# Designing a minibinder for a clostridial MmcQ/YjbR family protein

The target is an MmcQ/YjbR family DNA-binding protein from an unclassified Clostridium.

Target sequence: MKKIKQFLEDSGIEFRAAEWGGSYFEDDRKNCRVSGLLVSFDGWLDPDASSKKAAFLQHMSRCRAYDVKPIRSYGIYSFRVLSVFDAARLDKYDREVSAAVDAFWMVEHAKRMQAARMA

Starting binder: SEYERYREKAKQLIEEFPKVVEDLKEGRYMKPERKMIKDSLEKRSKKLTKFVKENKINDPYILQVIKNDKELIKLVEKIDA

Predicted structure:
């Protein structure tokens, strides 16, 4: 956390940031423990937001330790900044949840097919 | 001009609006992201409302964004209540 924030501050780029840790989803049943920054630039109110965003992305590309993913933010340029290790952990979690959902529906489909045959 | 810039940005936001509503309802944002959206929309709504009032703007795109911003703010408040 402090290392990511310091790396961004070294850029000299004006940005908004919020720190977050613990669960990626704030649902008791979706506990994925990562930490990172939400970095944003106001694409509507700040006429320099696009150039700040470009400078930010260039600065982040200098270091392979961090993953930067854009977020749909309704006229705001927003990015999740994670360590590559936390990004991989999050990707694994997302795959495991998707696999569990698919497995559930496969079982439900089989139950319906069996019930139809017995009717 | 400032008016033309806002009008062009408003068209883009109107297209994005239903996708953001869906993402909020489906829990695809983290809490800090919802707060950032709400705080940014509160600022934008105030600025656009003042701009519309002072310049007597009747542009349907800008007026729709003001309405949509208020709707999103209420949705975030409901989710985070």
């Amino acid at each position: 956390m402090k290392k990511i924030k310091q790396f961004l501050e070294d850029s000299g780029i004006e940005f908004r940031a919020a720190e977050w840790g613990g669960s990626y989803f704030e649902d008791d049943r979706k506990n994925c423990r990562v930490s990172g920054l939400l970095v944003s630039f106001d694409g509507w109110l700040d006429p320099d937001a696009s150039s700040k965003k470009a400078a930010f992305l260039q600065h982040m590309s200098r270091c392979r330790a961090y993953d930067v993913k854009p977020i749909r933010s309704y006229g705001i340029y927003s990015f999740r900044v994670l360590s590559v290790f936390d990004a991989a952990r999050l990707d694994k979690y997302d795959r495991e949840v998707s696999a569990a959902v698919d497995a559930f529906w496969m079982v439900e489909h089989a139950k319906r097919m069996q019930a139809a045959r017995m009717a | 001009s400032e008016y033309e810039r806002y009008r062009e940005k408003a068209k883009q936001l109107i297209e994005e609006f239903p996708k953001v509503v869906e993402d909020l309802k489906e829990g695809r944002y983290m809490k800090p992201e919802r707060k950032m959206i709400k705080d940014s929309l509160e600022k934008r709504s105030k600025k656009l409302t003042k701009f519309v009032k002072e310049n007597k703007i009747n542009d349907p795109y800008i007026l729709q964004v003001i309405k949509n911003d208020k709707e999103l703010i209420k949705l975030v408040e409901k989710i985070d209540a």

All structures and outcomes here are computed predictions, not laboratory measurements.

## The binder's first helix and the loop after it

How does the starting binder fare with E16F, F17H and V20M in helix 1?

Result: The candidate ranks worse, so the start remains the running best. Originally, all three binder residues lie against the target's Tyr74, and Glu16 also hydrogen-bonds to its backbone. The candidate has no reliable pose, and blame cannot be divided among the edits.

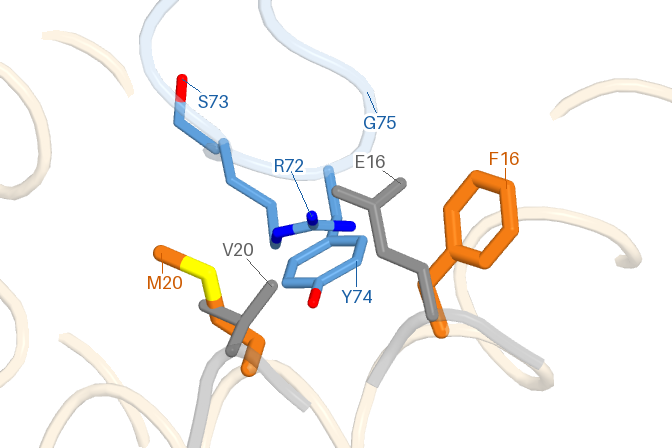
E16F and V20M near the target's Arg72 and Tyr74, with old side chains gray, new ones orange and target residues blue. Only one of the repeated predictions is pictured each time, with dashes for its possible hydrogen bonds; the text goes by what most predictions agree on, which may be fewer bonds.

What about E16D in helix 1 with M30S in the loop?

Result: Predicted binding is weaker, and both edits are dropped. The binder's shorter Asp16 hardly reaches the target's Arg72 and Tyr74, while Ser30 trades methionine's packing on the target's Trp20 for a hydrogen bond. Salt bridges to the target's Arg72 and Arg80 also disappear.

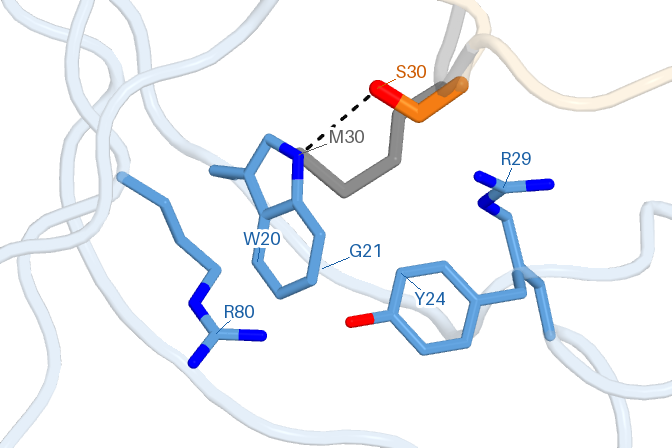
M30S beside the target's Trp20 and Arg80.

What follows from R5Y in helix 1 and Y29F in the loop?

Result: This pair ranks worse. The binder's Arg5 and Tyr29 had hydrogen-bonded to the target backbone at Trp44 and Arg72, respectively. Phenylalanine lacks tyrosine's hydroxyl, which may matter, but the candidate's placement is too uncertain to tell.

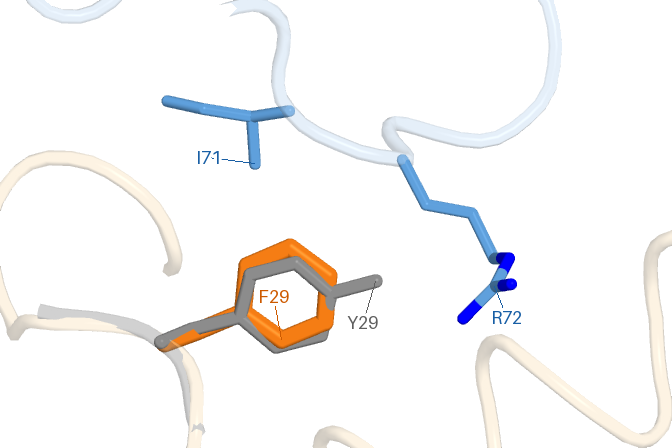
Y29F, laid onto the earlier pose, near the target's Ile71 and Arg72.

How do M30F in the loop and L72I in helix 3 compare?

Result: The candidate ranks better and becomes the running best. The binder's Phe30 keeps methionine's contact with the target's Trp20 and adds Arg80, both plausible partners for an aromatic ring. Ile72 rests on the target's Tyr74, as leucine did. Neither edit is tested alone.

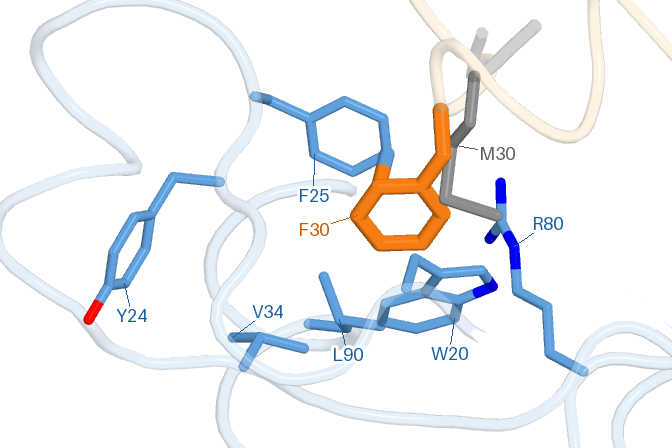
M30F among the target's Trp20, Arg80 and Leu90.

## Helices 1 and 2 at the target surface

What happens with E16Y in helix 1, Y29E in the loop and R44K in helix 2?

Result: Predicted binding is far weaker, and the edits are discarded. All three original binder residues hydrogen-bond to the target backbone, Glu16 and Arg44 at Tyr74 and Tyr29 at Arg72. Replacing them together may remove too many anchors, though no dependable pose emerges to show it.

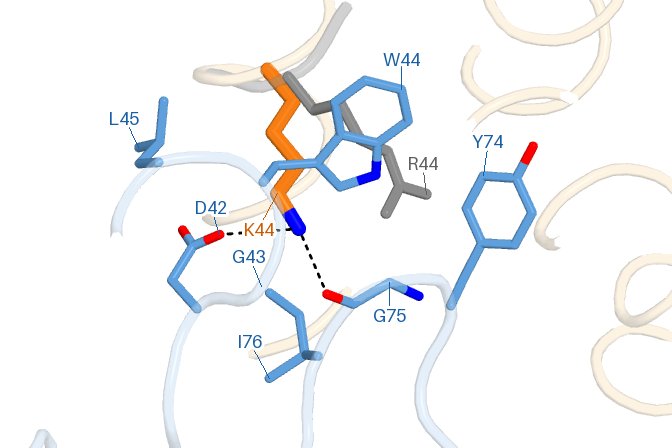
R44K near the target's Trp44 and Tyr74.

Where do F17Y in helix 1 and E33K in helix 2 leave the binder?

Result: It ranks far worse. The binder's Tyr17 still touches the target's Tyr74. Lys33 gains a hydrogen bond to the target backbone at Arg72 but forfeits glutamate's salt bridge to the target's Arg80. A positive charge near these arginines is a plausible liability, and the binder's Glu16 loses contacts too.

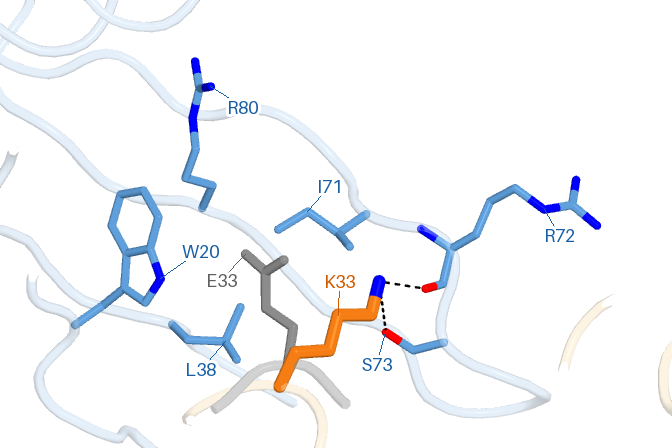
E33K near the target's Ile71, Arg72 and Arg80.

What is the effect of S40I in helix 2 with K56N in a later loop?

Result: This candidate ranks far worse. The binder's Ser40 hydrogen-bonds to the target's Arg16 and touches Ile76; isoleucine touches both but cannot make that bond. Binder position 56 has no lasting target contact either way, so the bulkier, nonpolar Ile40 is the likelier cause.

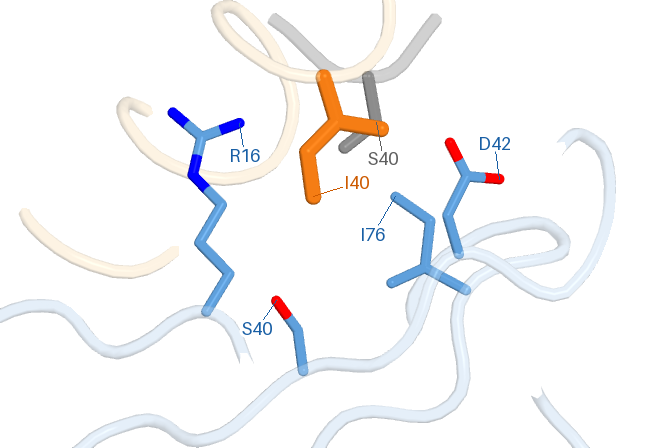
S40I between the target's Arg16 and Ile76.

How about E16Y and K19D in helix 1, plus K43F in helix 2?

Result: Predicted binding is much weaker. The edits remove a like-charge encounter between the binder's Lys43 and the target's Arg16, but also replace Glu16 and Lys19, which both lean on the target's Arg72. The model cannot place this binder with confidence, so the new contacts are unknown.

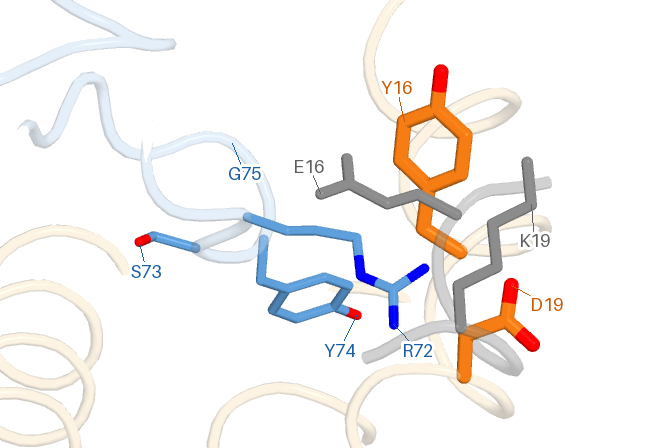
E16Y and K19D near the target's Arg72 and Tyr74.

What does E16L in helix 1 do alone?

Result: The single edit ranks far worse, and the pose becomes uncertain. Leucine can neither hydrogen-bond to the target backbone at Tyr74 nor complement the charge of the target's Arg72. Given the earlier Asp16 candidate, this binder position appears to need glutamate's reach as well as its polarity.

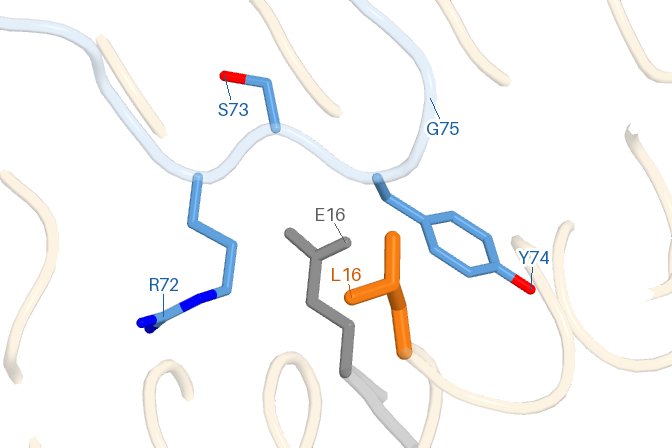
E16L beside the target's Arg72 and Tyr74.

## Helix 3 and the loop leading into helix 2

How do D69V and the reversal I72L, both in helix 3, turn out?

Result: The candidate ranks worse, so the binder keeps Ile72. Val69 packs against the target's Tyr74, which aspartate only grazed, and Leu72 stays on it too. The binder's Met36 leaves the target's Ile76, but other contacts form, so the contacts do not clearly explain the decline.

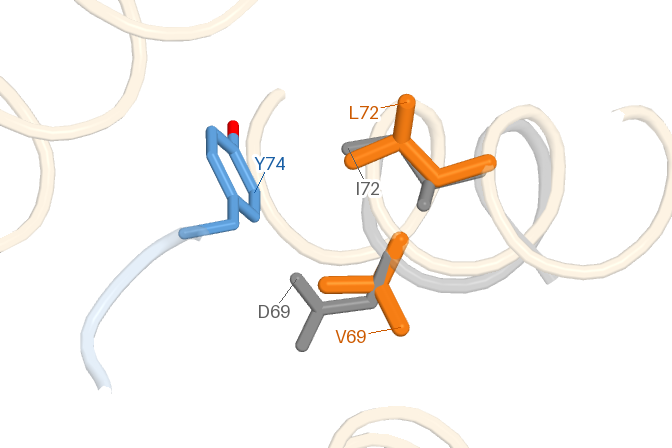
I72L and D69V beside the target's Tyr74.

What comes of L13M in helix 1 and F30Y in the loop?

Result: Predicted binding weakens. The binder's Met13 adds the target's Gly75 to leucine's contacts. Tyr30 stays on the target's Trp20, reaches Leu90 and hydrogen-bonds to Asp94, but leaves Arg80. The binder's Arg28 and Glu33 also lose their bonds to that arginine, which may outweigh the gains.

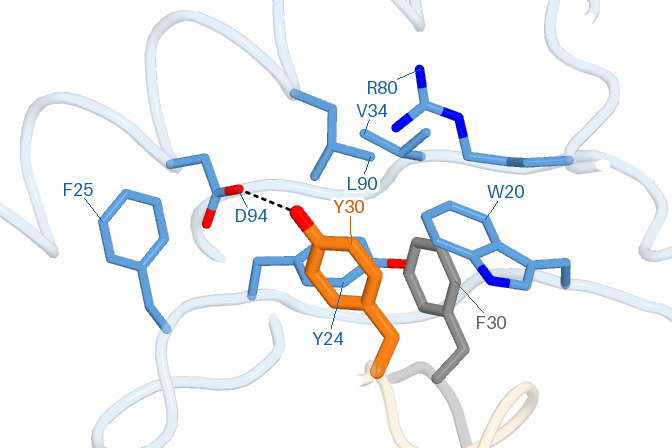
F30Y among the target's Trp20, Arg80, Leu90 and Asp94.

How does P32W, early in helix 2, fare?

Result: It ranks far worse. The binder's compact Pro32 sits on the target's Trp20, whereas tryptophan lies against the target's Leu38, Ile71 and Arg80. The binder shifts, and its Glu16 and Lys19 lose contact with the target's Arg72. The large ring seems not to fit the original arrangement.

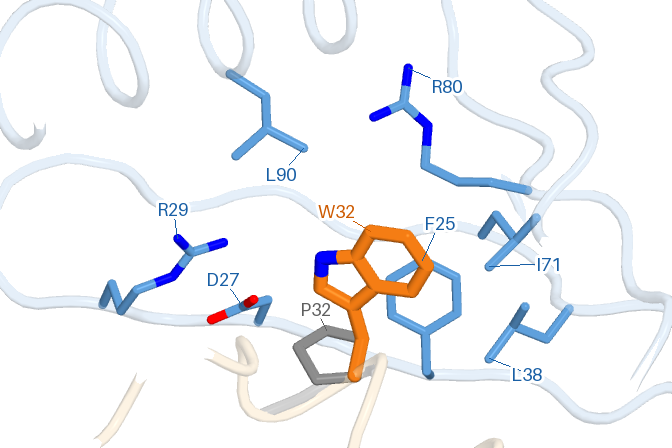
P32W near the target's Leu38, Ile71 and Arg80, with the old binder laid onto the new pose.

And Y29I in the loop?

Result: Predicted binding is weaker. The binder's Ile29 still touches the target's Arg72 but loses tyrosine's hydrogen bond to its backbone, and the binder's Glu16 and Val20 lose touch with that arginine too. Tyr29 probably helps secure this region; every candidate replacing it ranks worse.

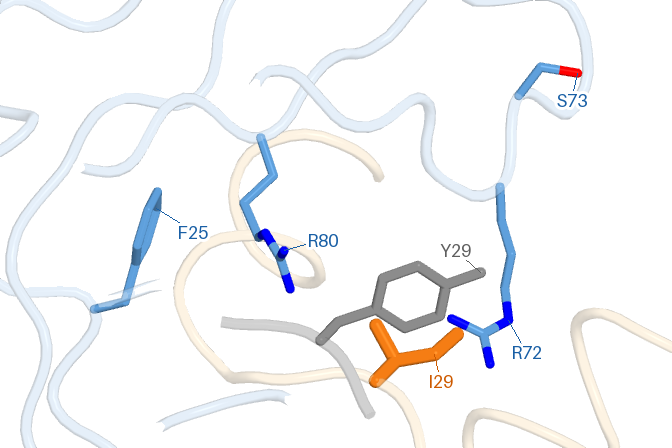
Y29I beside the target's Arg72 and Ser73.

## Around the target's Trp44 and Tyr74

What does Y6W in helix 1 do?

Result: The candidate ranks better and takes over as the running best. Like tyrosine, the binder's Trp6 lies against the target's Trp44, but it offers a broader aromatic face. The binder's Leu13 backbone and Asn68 gain hydrogen bonds to the target's Tyr74, suggesting that the helices settle more snugly.

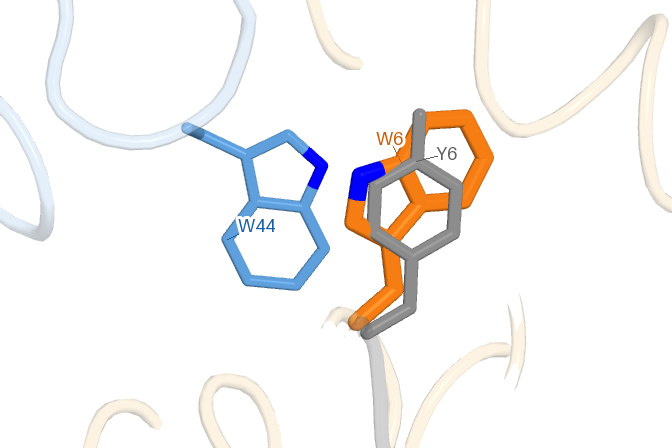
Y6W against the target's Trp44.

What about V20T, K47I and D69E, one in each helix?

Result: Predicted binding is far stronger, and all three join the running best. The binder's Thr20 leaves the target's Arg72 and only brushes Tyr74, while the longer Glu69 now rests on that tyrosine. Ile47 replaces lysine against the target's Leu45, a natural nonpolar pairing. The binder's Trp6 and Ala10 also gain contacts around the target's Trp44. No single edit can be credited.

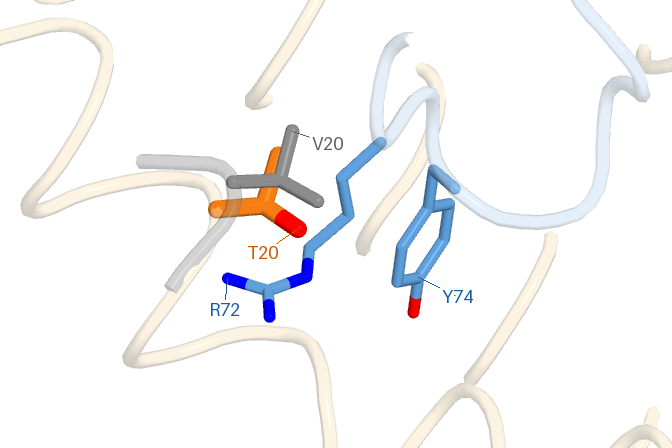
V20T near the target's Arg72 and Tyr74.

## Helix 2 and its neighbours

How does M36V in helix 2 compare?

Result: It ranks about the same and is not kept. The binder's Met36 spans the target's Leu38, Ser40 and Ser78, while valine touches the target's Leu38 and Arg16. A smaller nonpolar side chain seems sufficient on these strands.

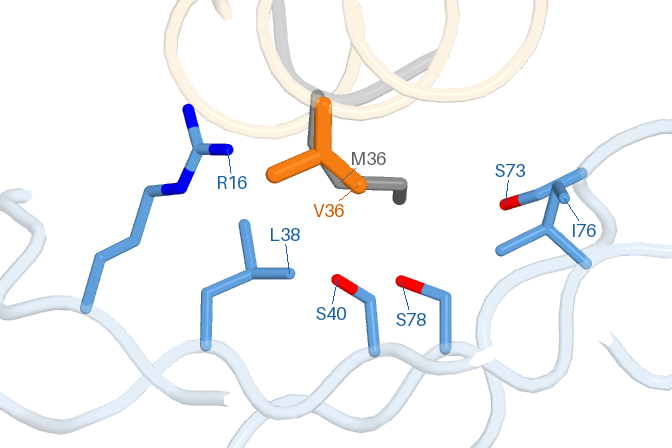
M36V near the target's Arg16, Leu38, Ser40 and Ser78.

What follows from F30S in the loop with M36E in helix 2?

Result: The pair ranks far worse. The binder's Phe30, by now against the target's Trp20, Gly21 and Leu90, gives way to a serine with no persistent contact. Glu36 hydrogen-bonds to the target's Ser40 but brings a charge beside the target's nonpolar Leu38 and Ile71. Either edit could be costly.

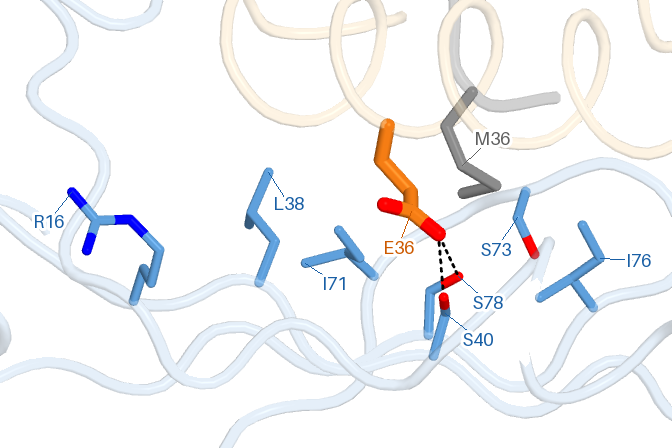
M36E near the target's Leu38, Ser40 and Ile71.

What is the effect of D23Y in helix 1?

Result: Predicted binding is essentially unchanged, so the binder keeps Asp23. Tyrosine lies against the target's Arg72, which aspartate now scarcely reaches. However, the binder's Glu16 loses that arginine, and its Lys43 loses a salt bridge to the target's Glu14. Gains and losses may cancel.

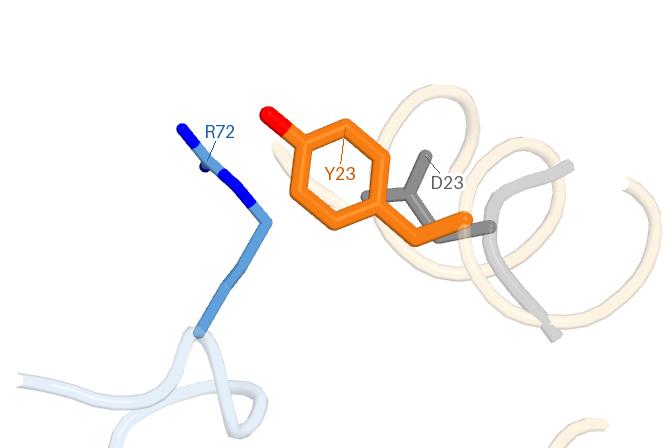
D23Y beside the target's Arg72.

How do K9V in helix 1 and E33F in helix 2 fare?

Result: The candidate ranks far worse. The binder's Val9 keeps lysine's contact with the target's Trp44. Phe33 touches the target's Leu38, Ile71 and Ser78 but loses glutamate's hydrogen bond to the target's Trp20. The binder's Phe30 and Met36 also shed contacts, which suggests crowding, although E33F is not tested alone.

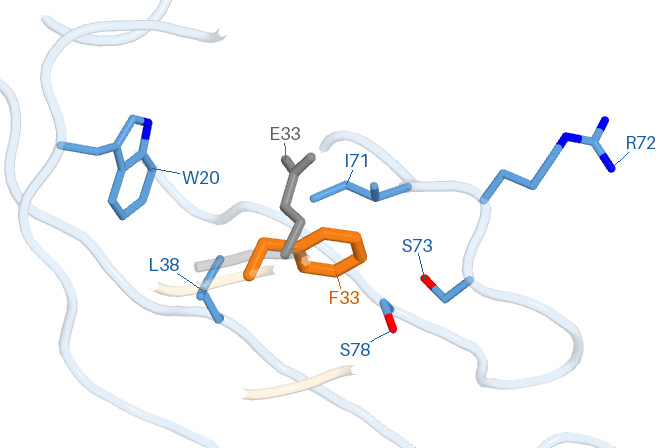
E33F among the target's Trp20, Leu38, Ile71 and Ser78.

## The whole interface

The overall best carries Y6W, V20T, M30F, K47I, D69E and L72I. It ranks far better than the start, and its interface is predicted with confidence.

Final binder: SEYERWREKAKQLIEEFPKTVEDLKEGRYFKPERKMIKDSLEKRSKILTKFVKENKINDPYILQVIKNEKEIIKLVEKIDA

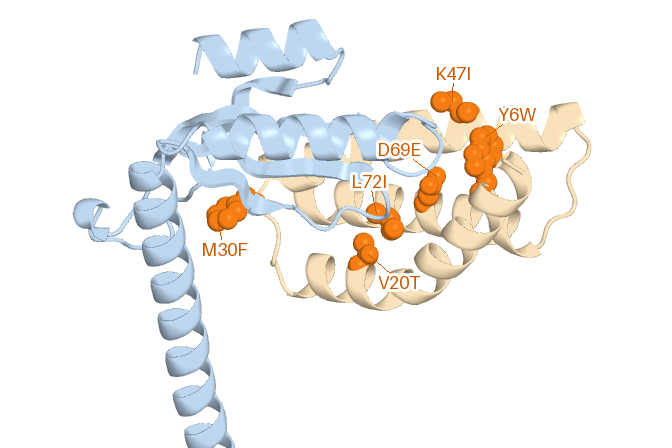
The final complex, with the target pale blue, the binder pale orange and side chains that differ from the start as orange spheres.

The predictions favor covering three aromatic residues of the target. Its Trp44 and neighbouring Leu45 take largely nonpolar partners: the binder's Trp6, Ile47 and Leu48. Its Tyr74 is surrounded by the binder's Leu13, Phe17, Leu41, Asn68, Glu69 and Ile72. Its Trp20 is met by the binder's aromatic Phe30 and compact Pro32.

They also favor keeping the binder's polar residues: Glu16 by the target's Arg72 and Tyr74, Tyr29 bonded to the target backbone at Arg72, and Glu33 bonded to the target's Trp20. In the final model, the binder's Asp39, Lys43 and Arg44 form salt bridges with the target's Arg16, Glu14 and Asp42, respectively. Binder position 36 tolerates methionine or valine, and position 23 aspartate or tyrosine.

The clearest edits to avoid, each tested alone, put leucine at binder position 16, isoleucine at 29 or tryptophan at 32. Less certainly, since they come with other edits, the predictions disfavor serine at 30, lysine or phenylalanine at 33, and isoleucine at 40.